# A nanobody against a beta-ketoacyl synthase-like domain

A phenylalanine on one of the target's helices sits against the nanobody's framework, with a short strand and an acidic rim nearby. The target is a beta-ketoacyl synthase-like N-terminal domain-containing protein, or possibly one domain of it. All structures and binding effects here are computed, not measured.

Target sequence: MNPLHTLATANWPPGEPPPPLPGFSASDFNPLVAAVADLCLTDHYGEPRPDSPGEPRRTALLLASAGGDRATALAIDTGATRHRMPPLLFFQSNPNAVLGHIAARWGLTGPVVAISPADAAAPGEVPPDAMELATLLLADGDADQVLVISAEQPEQPDQPDQPAEQPDNAGHATAVLVTA

Starting nanobody: EVQLLESGGGLVQPGGSLRLSCAASGRIPSSAAMGWFRQAPGKGREFVATIDWSDGSTYYGDSVKGRFTISRDNSKNTAYLQMNSLRAEDTAVYYCAAAIERPLSGRGPVFIMYWGQGTQVTVSS

Numbering runs sequentially along each chain rather than following an antibody scheme. Mutations are always in the binder, and each variant is made from and compared with the reference, the best design so far.

## CDR3 and the target's strand

What happens when Ala99 goes to Leu, Phe111 to Leu and Met113 to Gln? Ala99 and Phe111 rest against target Phe90, while Met113 meets target Phe91, Asn96 and Val112, pairing backbones with the last.

The variant ranks higher and becomes the reference. Leu99 still contacts Phe90, but Leu111 only grazes the target. Gln113 keeps the backbone pairing, reaches Phe90 and hydrogen-bonds to Asn96. An amide plausibly suits that polar partner, though no mutation can be credited alone.

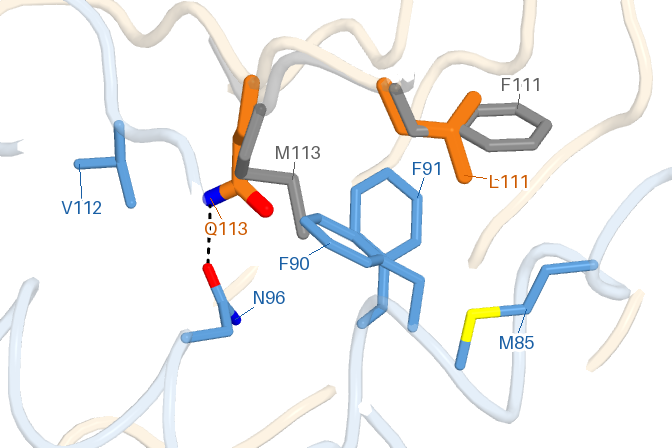
Met113 to Gln and Phe111 to Leu near target Phe90, Phe91, Asn96 and Val112, with old side chains gray, new ones orange and target residues blue. In every panel, a dashed line is a polar contact in that particular model; a bond that most other predictions lack is treated as absent in the text.

How do Asp52 to Ser, Leu111 to Phe and Ile112 to Arg fare? Asp52 forms a salt bridge with target Arg84, Leu111 brushes the surface, and Ile112 lies against target Pro111 and Val113.

Computed binding goes down sharply. In a different pose, Ser52 loses contact, Phe111 pairs backbones with target Val112, and Arg112 just reaches target Asp142. A charge may fit poorly where isoleucine covered nonpolar residues, but the lost salt bridge could also matter.

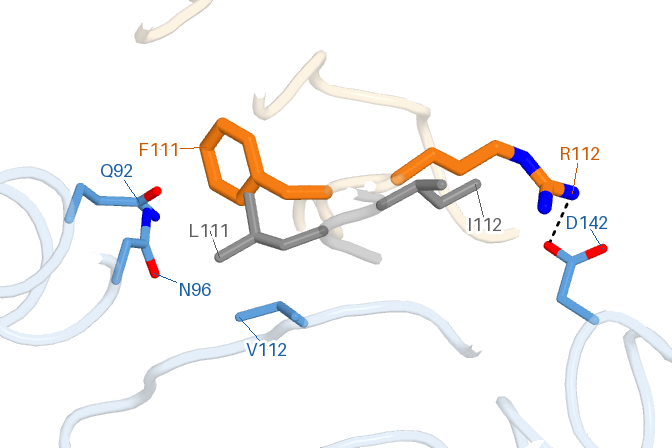
Leu111 to Phe and Ile112 to Arg near target Asn96, Val112 and Asp142, with the old binder laid onto the new pose.

What about Ile112 to Val, on its own, against target Pro111 and Val113?

The ranking holds about level, and the reference stays. Valine keeps both partners, so a smaller branched, nonpolar side chain seems sufficient. Elsewhere, binder Ser105 gains hydrogen bonding to target Glu132, while binder Trp115 leaves target Val112.

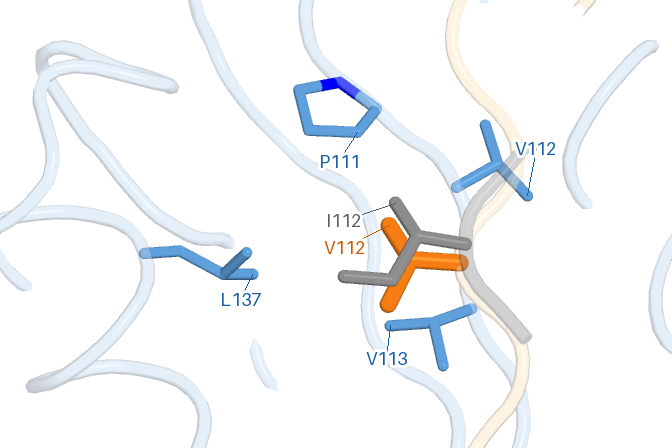
Ile112 to Val beside target Pro111, Val113 and Leu137.

## Loops at the edge of the interface

What does Pro29 to Ser do in CDR1, where the proline has no lasting contact with the target?

This variant is predicted to bind better and is carried forward. Serine makes no contact either, so the interface offers no explanation. Removing proline's backbone restriction may let the loop settle differently.

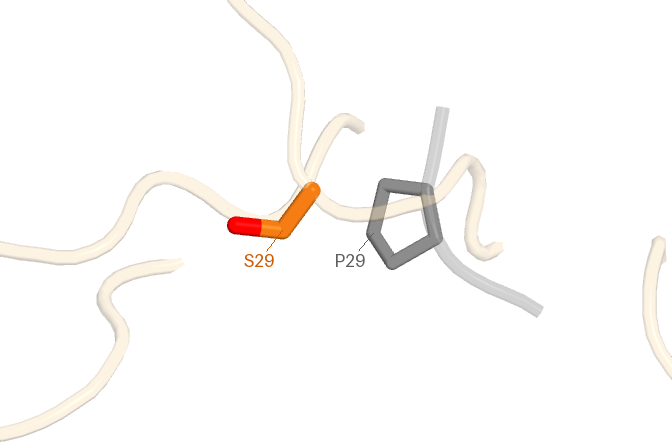
Pro29 to Ser, with the old binder laid onto the new pose and no target residue close enough to draw.

And Ser30 to Gly in CDR1, together with Gly108 to Pro in CDR3? Neither original residue holds the target.

Computed binding goes up, and both mutations join the reference. The new residues also stay clear of the target, but binder Arg107 gains a salt bridge to target Glu132, while binder Arg102 loses its bridge to target Asp142. Proline might stiffen the loop beside Arg107, although its effect cannot be separated from the glycine's.

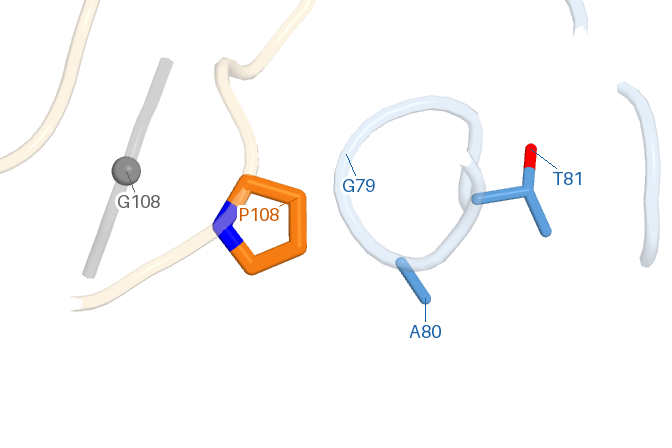
Gly108 to Pro near target Gly79, Ala80 and Thr81.

What follows from Glu101 to Leu, at a CDR3 position with no regular target partner?

The variant ranks lower and is dropped. Leu101 finds no partner either. Binder Leu99 gains target Phe91, but binder Gln113 loses its hydrogen bond to target Asn96, and framework Arg45 leaves target Ala104. The cost seems indirect, perhaps arising from how the loop sits.

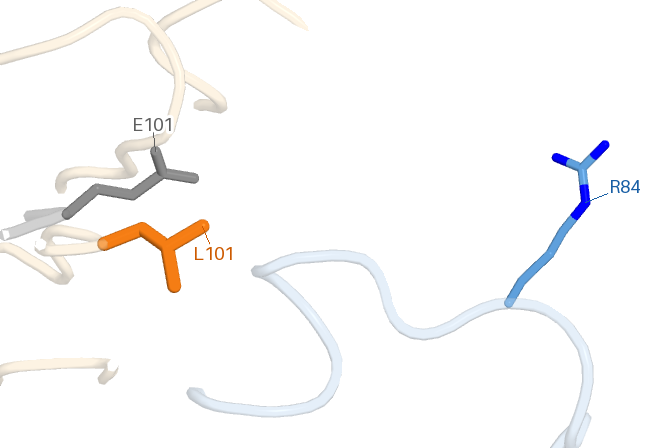
Glu101 to Leu near target Arg84.

How does Ser105 to Pro compare, given that this CDR3 serine has no stable contact in the reference?

Predicted binding is essentially unchanged, so serine stays. Proline also remains off the target. Binder Leu99 gains target Phe91 while the bridge from binder Arg107 to target Glu132 disappears, suggesting that this bridge is dispensable or its loss is offset.

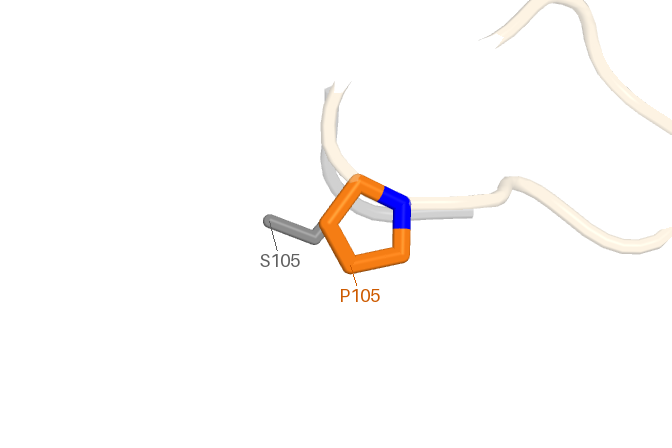
Ser105 to Pro, with no target residue near enough to show.

## The helical face and the loops around it

What comes of Tyr59 to Arg, where the CDR2 tyrosine leans on target Leu88?

The two designs rank about equally, and tyrosine is retained. Arginine keeps Leu88, adds target Leu89 and hydrogen-bonds to target Gln92. Its long stem and polar tip suit this mixed surface, yet the extra contacts bring no clear predicted gain.

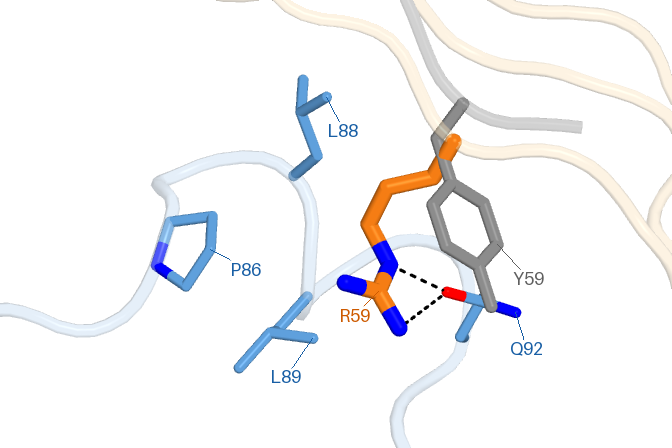
Tyr59 to Arg beside target Pro86, Leu88, Leu89 and Gln92.

What if Glu101 to Leu is paired with Pro103 to Ser? Neither CDR3 residue engages the target in the reference.

The pair is predicted to destabilize the complex greatly. The pose shifts, Leu101 skims target Ile76, Gly79, Ala80 and Met85, and Ser103 touches nothing consistently. Binder Gln113 and Arg45 again lose their links to target Asn96 and Ala104. Removing proline may let the altered loop drift further.

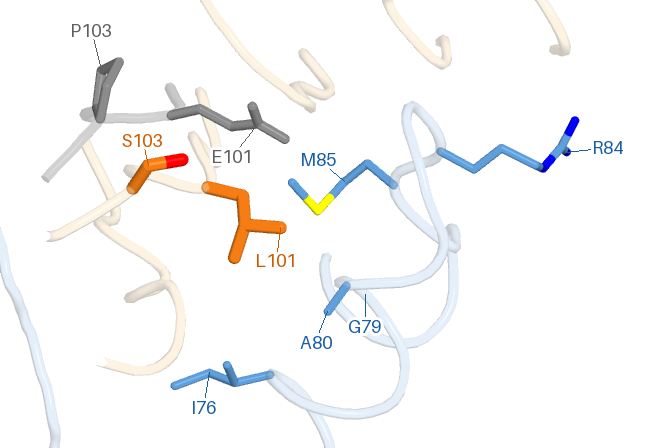
Glu101 to Leu and Pro103 to Ser near target Ile76, Gly79, Ala80, Arg84 and Met85.

How do Glu101 to Leu and Pro103 to Ser behave alongside Ile28 to Thr, at another position without contacts, in CDR1?

This variant ranks about level with the reference, which is kept. None of the new residues holds the target. Binder Glu1 gains target Gly141, and binder Arg27 loses its bridge to target Asp140. Thr28 appears to offset the pair's penalty for reasons the contacts do not reveal, so the cost of Leu101 depends on context.

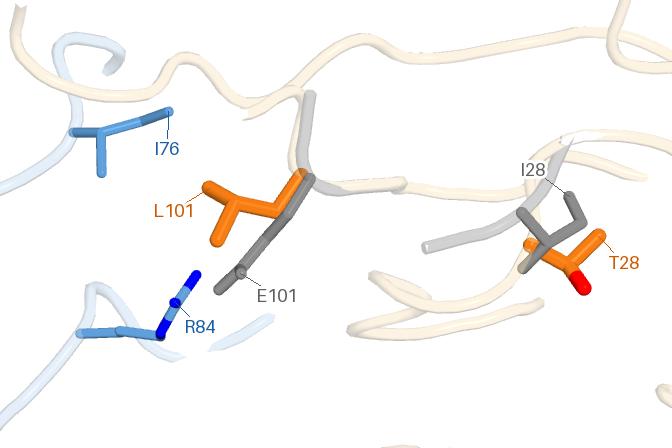
Glu101 to Leu and Ile28 to Thr, with target Ile76 and Arg84.

What is the effect of Asp52 to Phe, now that this CDR2 aspartate sits against target Pro87?

Computed binding hardly moves, and the mutation is set aside. The ring meets target Phe90 instead, apparently trading one contact for another of similar worth. An acid does not seem essential here.

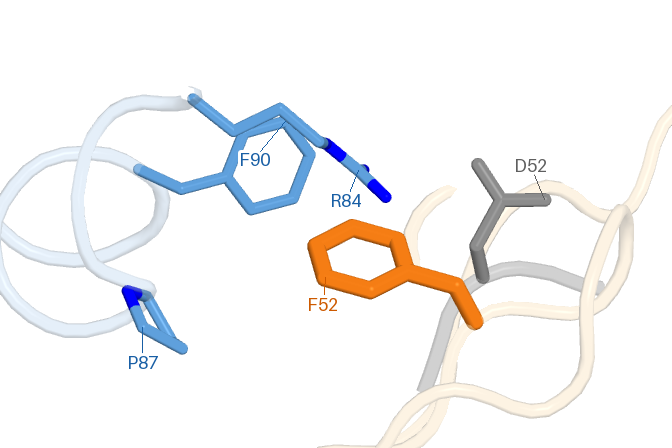
Asp52 to Phe near target Arg84, Pro87 and Phe90.

## The acidic rim and the aromatic patch

What happens with Leu104 to Ile, Leu111 to Ile and Tyr114 to Glu? The leucines lightly touch target Leu136 and Val113, respectively. Tyr114 covers target Pro111 and hydrogen-bonds to target Asp142.

The variant ranks far lower. It has no reliable modelled placement, so new contacts cannot be read. Glu114 is the likeliest cause, since it removes a ring and brings a negative charge toward Asp142, but the isoleucines may contribute.

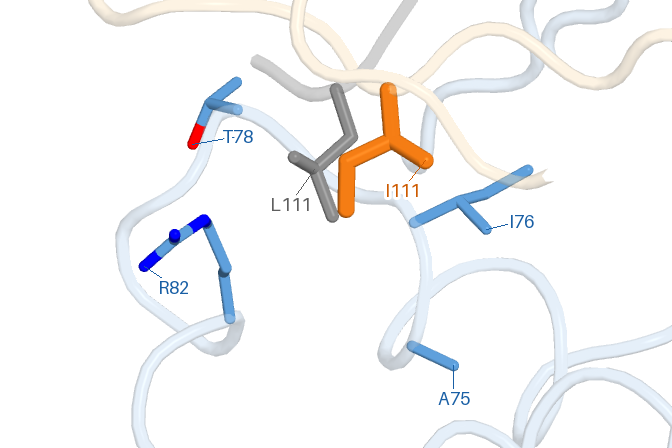
Leu111 to Ile, with target Ala75, Ile76, Thr78 and Arg82.

How does Ala33 to Arg turn out, where the CDR1 alanine just reaches target Pro87 and Phe91?

It is predicted to bind worse. Arginine only grazes Pro87, while binder Thr50 loses target Phe91 and binder Arg45 loses target Ala104. A long, charged side chain probably disturbs the fit around this nonpolar patch.

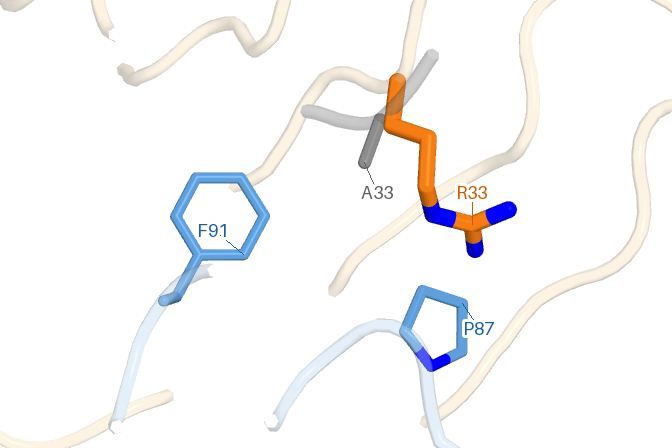
Ala33 to Arg beside target Pro87 and Phe91.

What about Ser31 to Arg, Ser54 to Asn and Leu111 to Gln? The serines, in CDR1 and CDR2, lack target partners, and Leu111 brushes target Val113.

Computed binding goes down. The pose shifts, with Arg31 skimming target Pro87, Gln111 skimming target Val112 and Val113, and Asn54 free. Binder Arg27, Arg45 and Gln113 lose their links to target Asp140, Ala104 and Asn96. Arginine near the nonpolar helix could be responsible, but it is not tested alone.

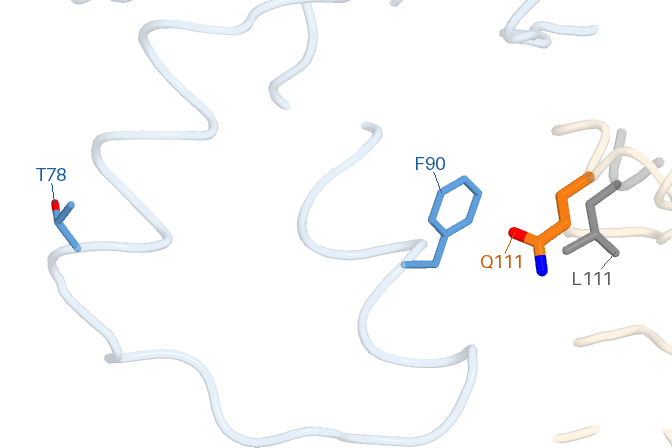
Leu111 to Gln near target Thr78 and Phe90.

How does the complex respond to Arg102 to Thr with Ile112 to Asn? Arg102 lies along target Leu136 and forms a salt bridge with target Asp140, while Ile112 covers target Pro111 and Val113.

The variant ranks much lower, and its position on the target becomes uncertain. Threonine cannot supply the salt bridge, and asparagine is a polar substitute on a nonpolar surface. Either change, or both, could explain the drop.

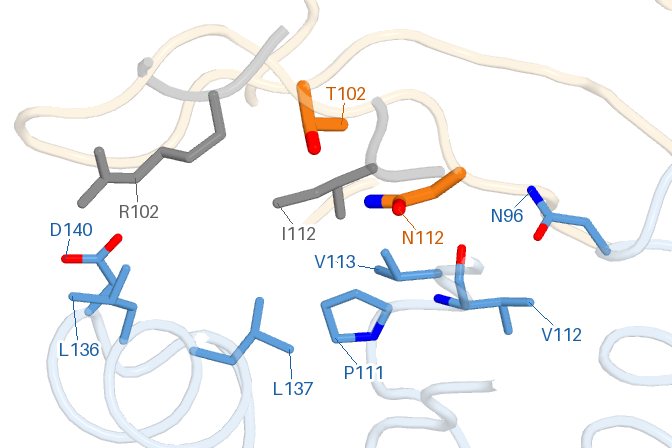
Ile112 to Asn and Arg102 to Thr, with target Pro111, Val113, Leu136, Leu137 and Asp140.

## CDR3 and its neighbours

What does Glu101 to Asp do at this position, which has no persistent target contact?

The ranking is about the same, so glutamate stays. Aspartate remains unpaired, although binder Thr50, Leu99 and Ile112 gain target Leu88, Phe91 and Leu137, respectively. Keeping the charge may preserve the loop's behaviour more reliably than leucine does.

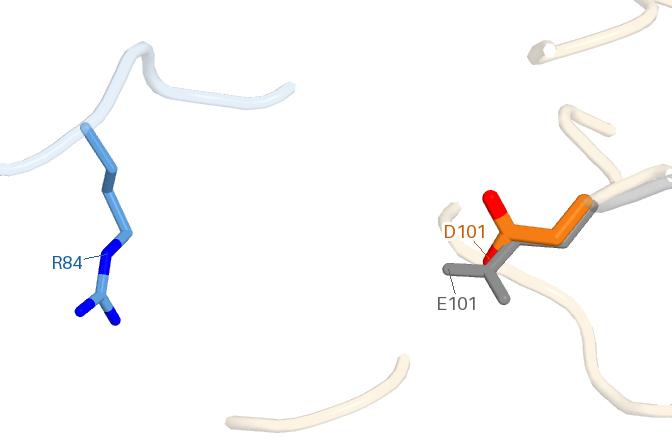
Glu101 to Asp near target Arg84.

And Pro109 to Gly, where the CDR3 proline likewise has no lasting contact?

Computed binding falls steeply. Glycine makes no contact, the pose shifts, and binder Arg107 loses target Glu132. That bridge also disappears with Ser105 to Pro at little cost, so the likelier cause is the loss of a rigid residue that shapes the loop.

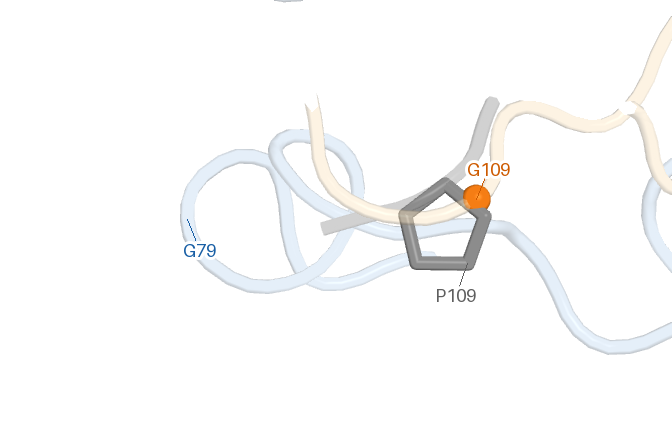
Pro109 to Gly near target Gly79.

What results from Ser31 to Gln with Leu111 to Gln? Ser31 is off the target, and Leu111 lightly meets target Val113.

Predicted binding stays about the same, and the reference stands. Gln31 remains free, while Gln111 brushes target Arg84, Met85, Phe90, Val112 and Val113. Position 111 thus seems to tolerate glutamine, pointing to Arg31 or Asn54 as the source of the earlier loss.

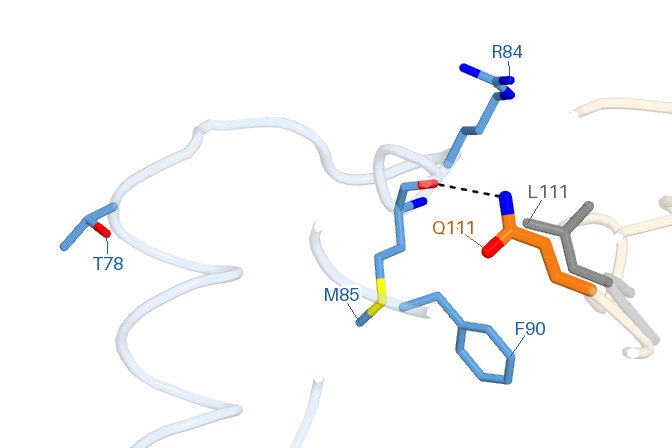
Leu111 to Gln near target Thr78, Arg84, Met85 and Phe90.

## The whole interface

The best design carries Pro29 to Ser, Ser30 to Gly, Ala99 to Leu, Gly108 to Pro, Phe111 to Leu and Met113 to Gln. It ranks far higher than the start, and its interface is predicted with confidence.

Final nanobody: EVQLLESGGGLVQPGGSLRLSCAASGRISGSAAMGWFRQAPGKGREFVATIDWSDGSTYYGDSVKGRFTISRDNSKNTAYLQMNSLRAEDTAVYYCAALIERPLSGRPPVLIQYWGQGTQVTVSS

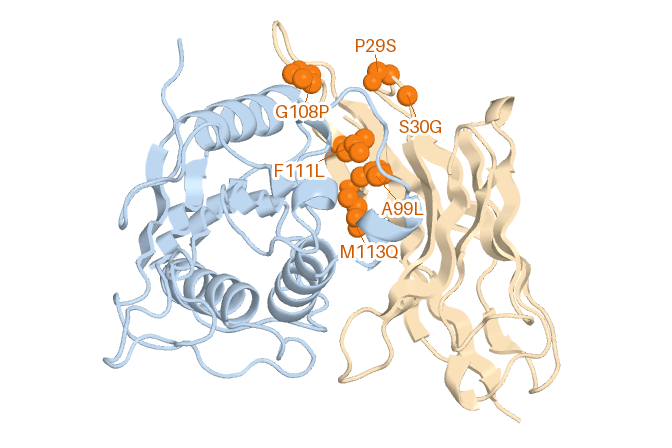
The final complex, with the target pale blue, the binder pale orange and side chains that differ from the start as orange spheres.

The predictions favor a close, largely nonpolar fit around target Phe91 and Phe90, supplied by binder Phe37, Phe47, Thr50, Ala97 and Leu99, with a small residue at 33. Along the target's strand, they favor isoleucine or valine at binder position 112. Binder Gln113 pairs backbones with target Val112 and offers an amide to target Asn96. At the acidic rim, binder Arg27, Arg102 and Tyr114 complement target Asp140 and Asp142.

Binder positions 52, 59 and 111 accept some variety. Loop residues appear to matter even without touching the target: the predictions favor serine at 29, Gly30 with Pro108, proline at 109 and, less strictly, an acid at 101. They disfavor arginine at 33 and glycine at 109. Polar or charged residues at 112, threonine at 102 and glutamate at 114 also look risky, though each appears only in combination with other mutations.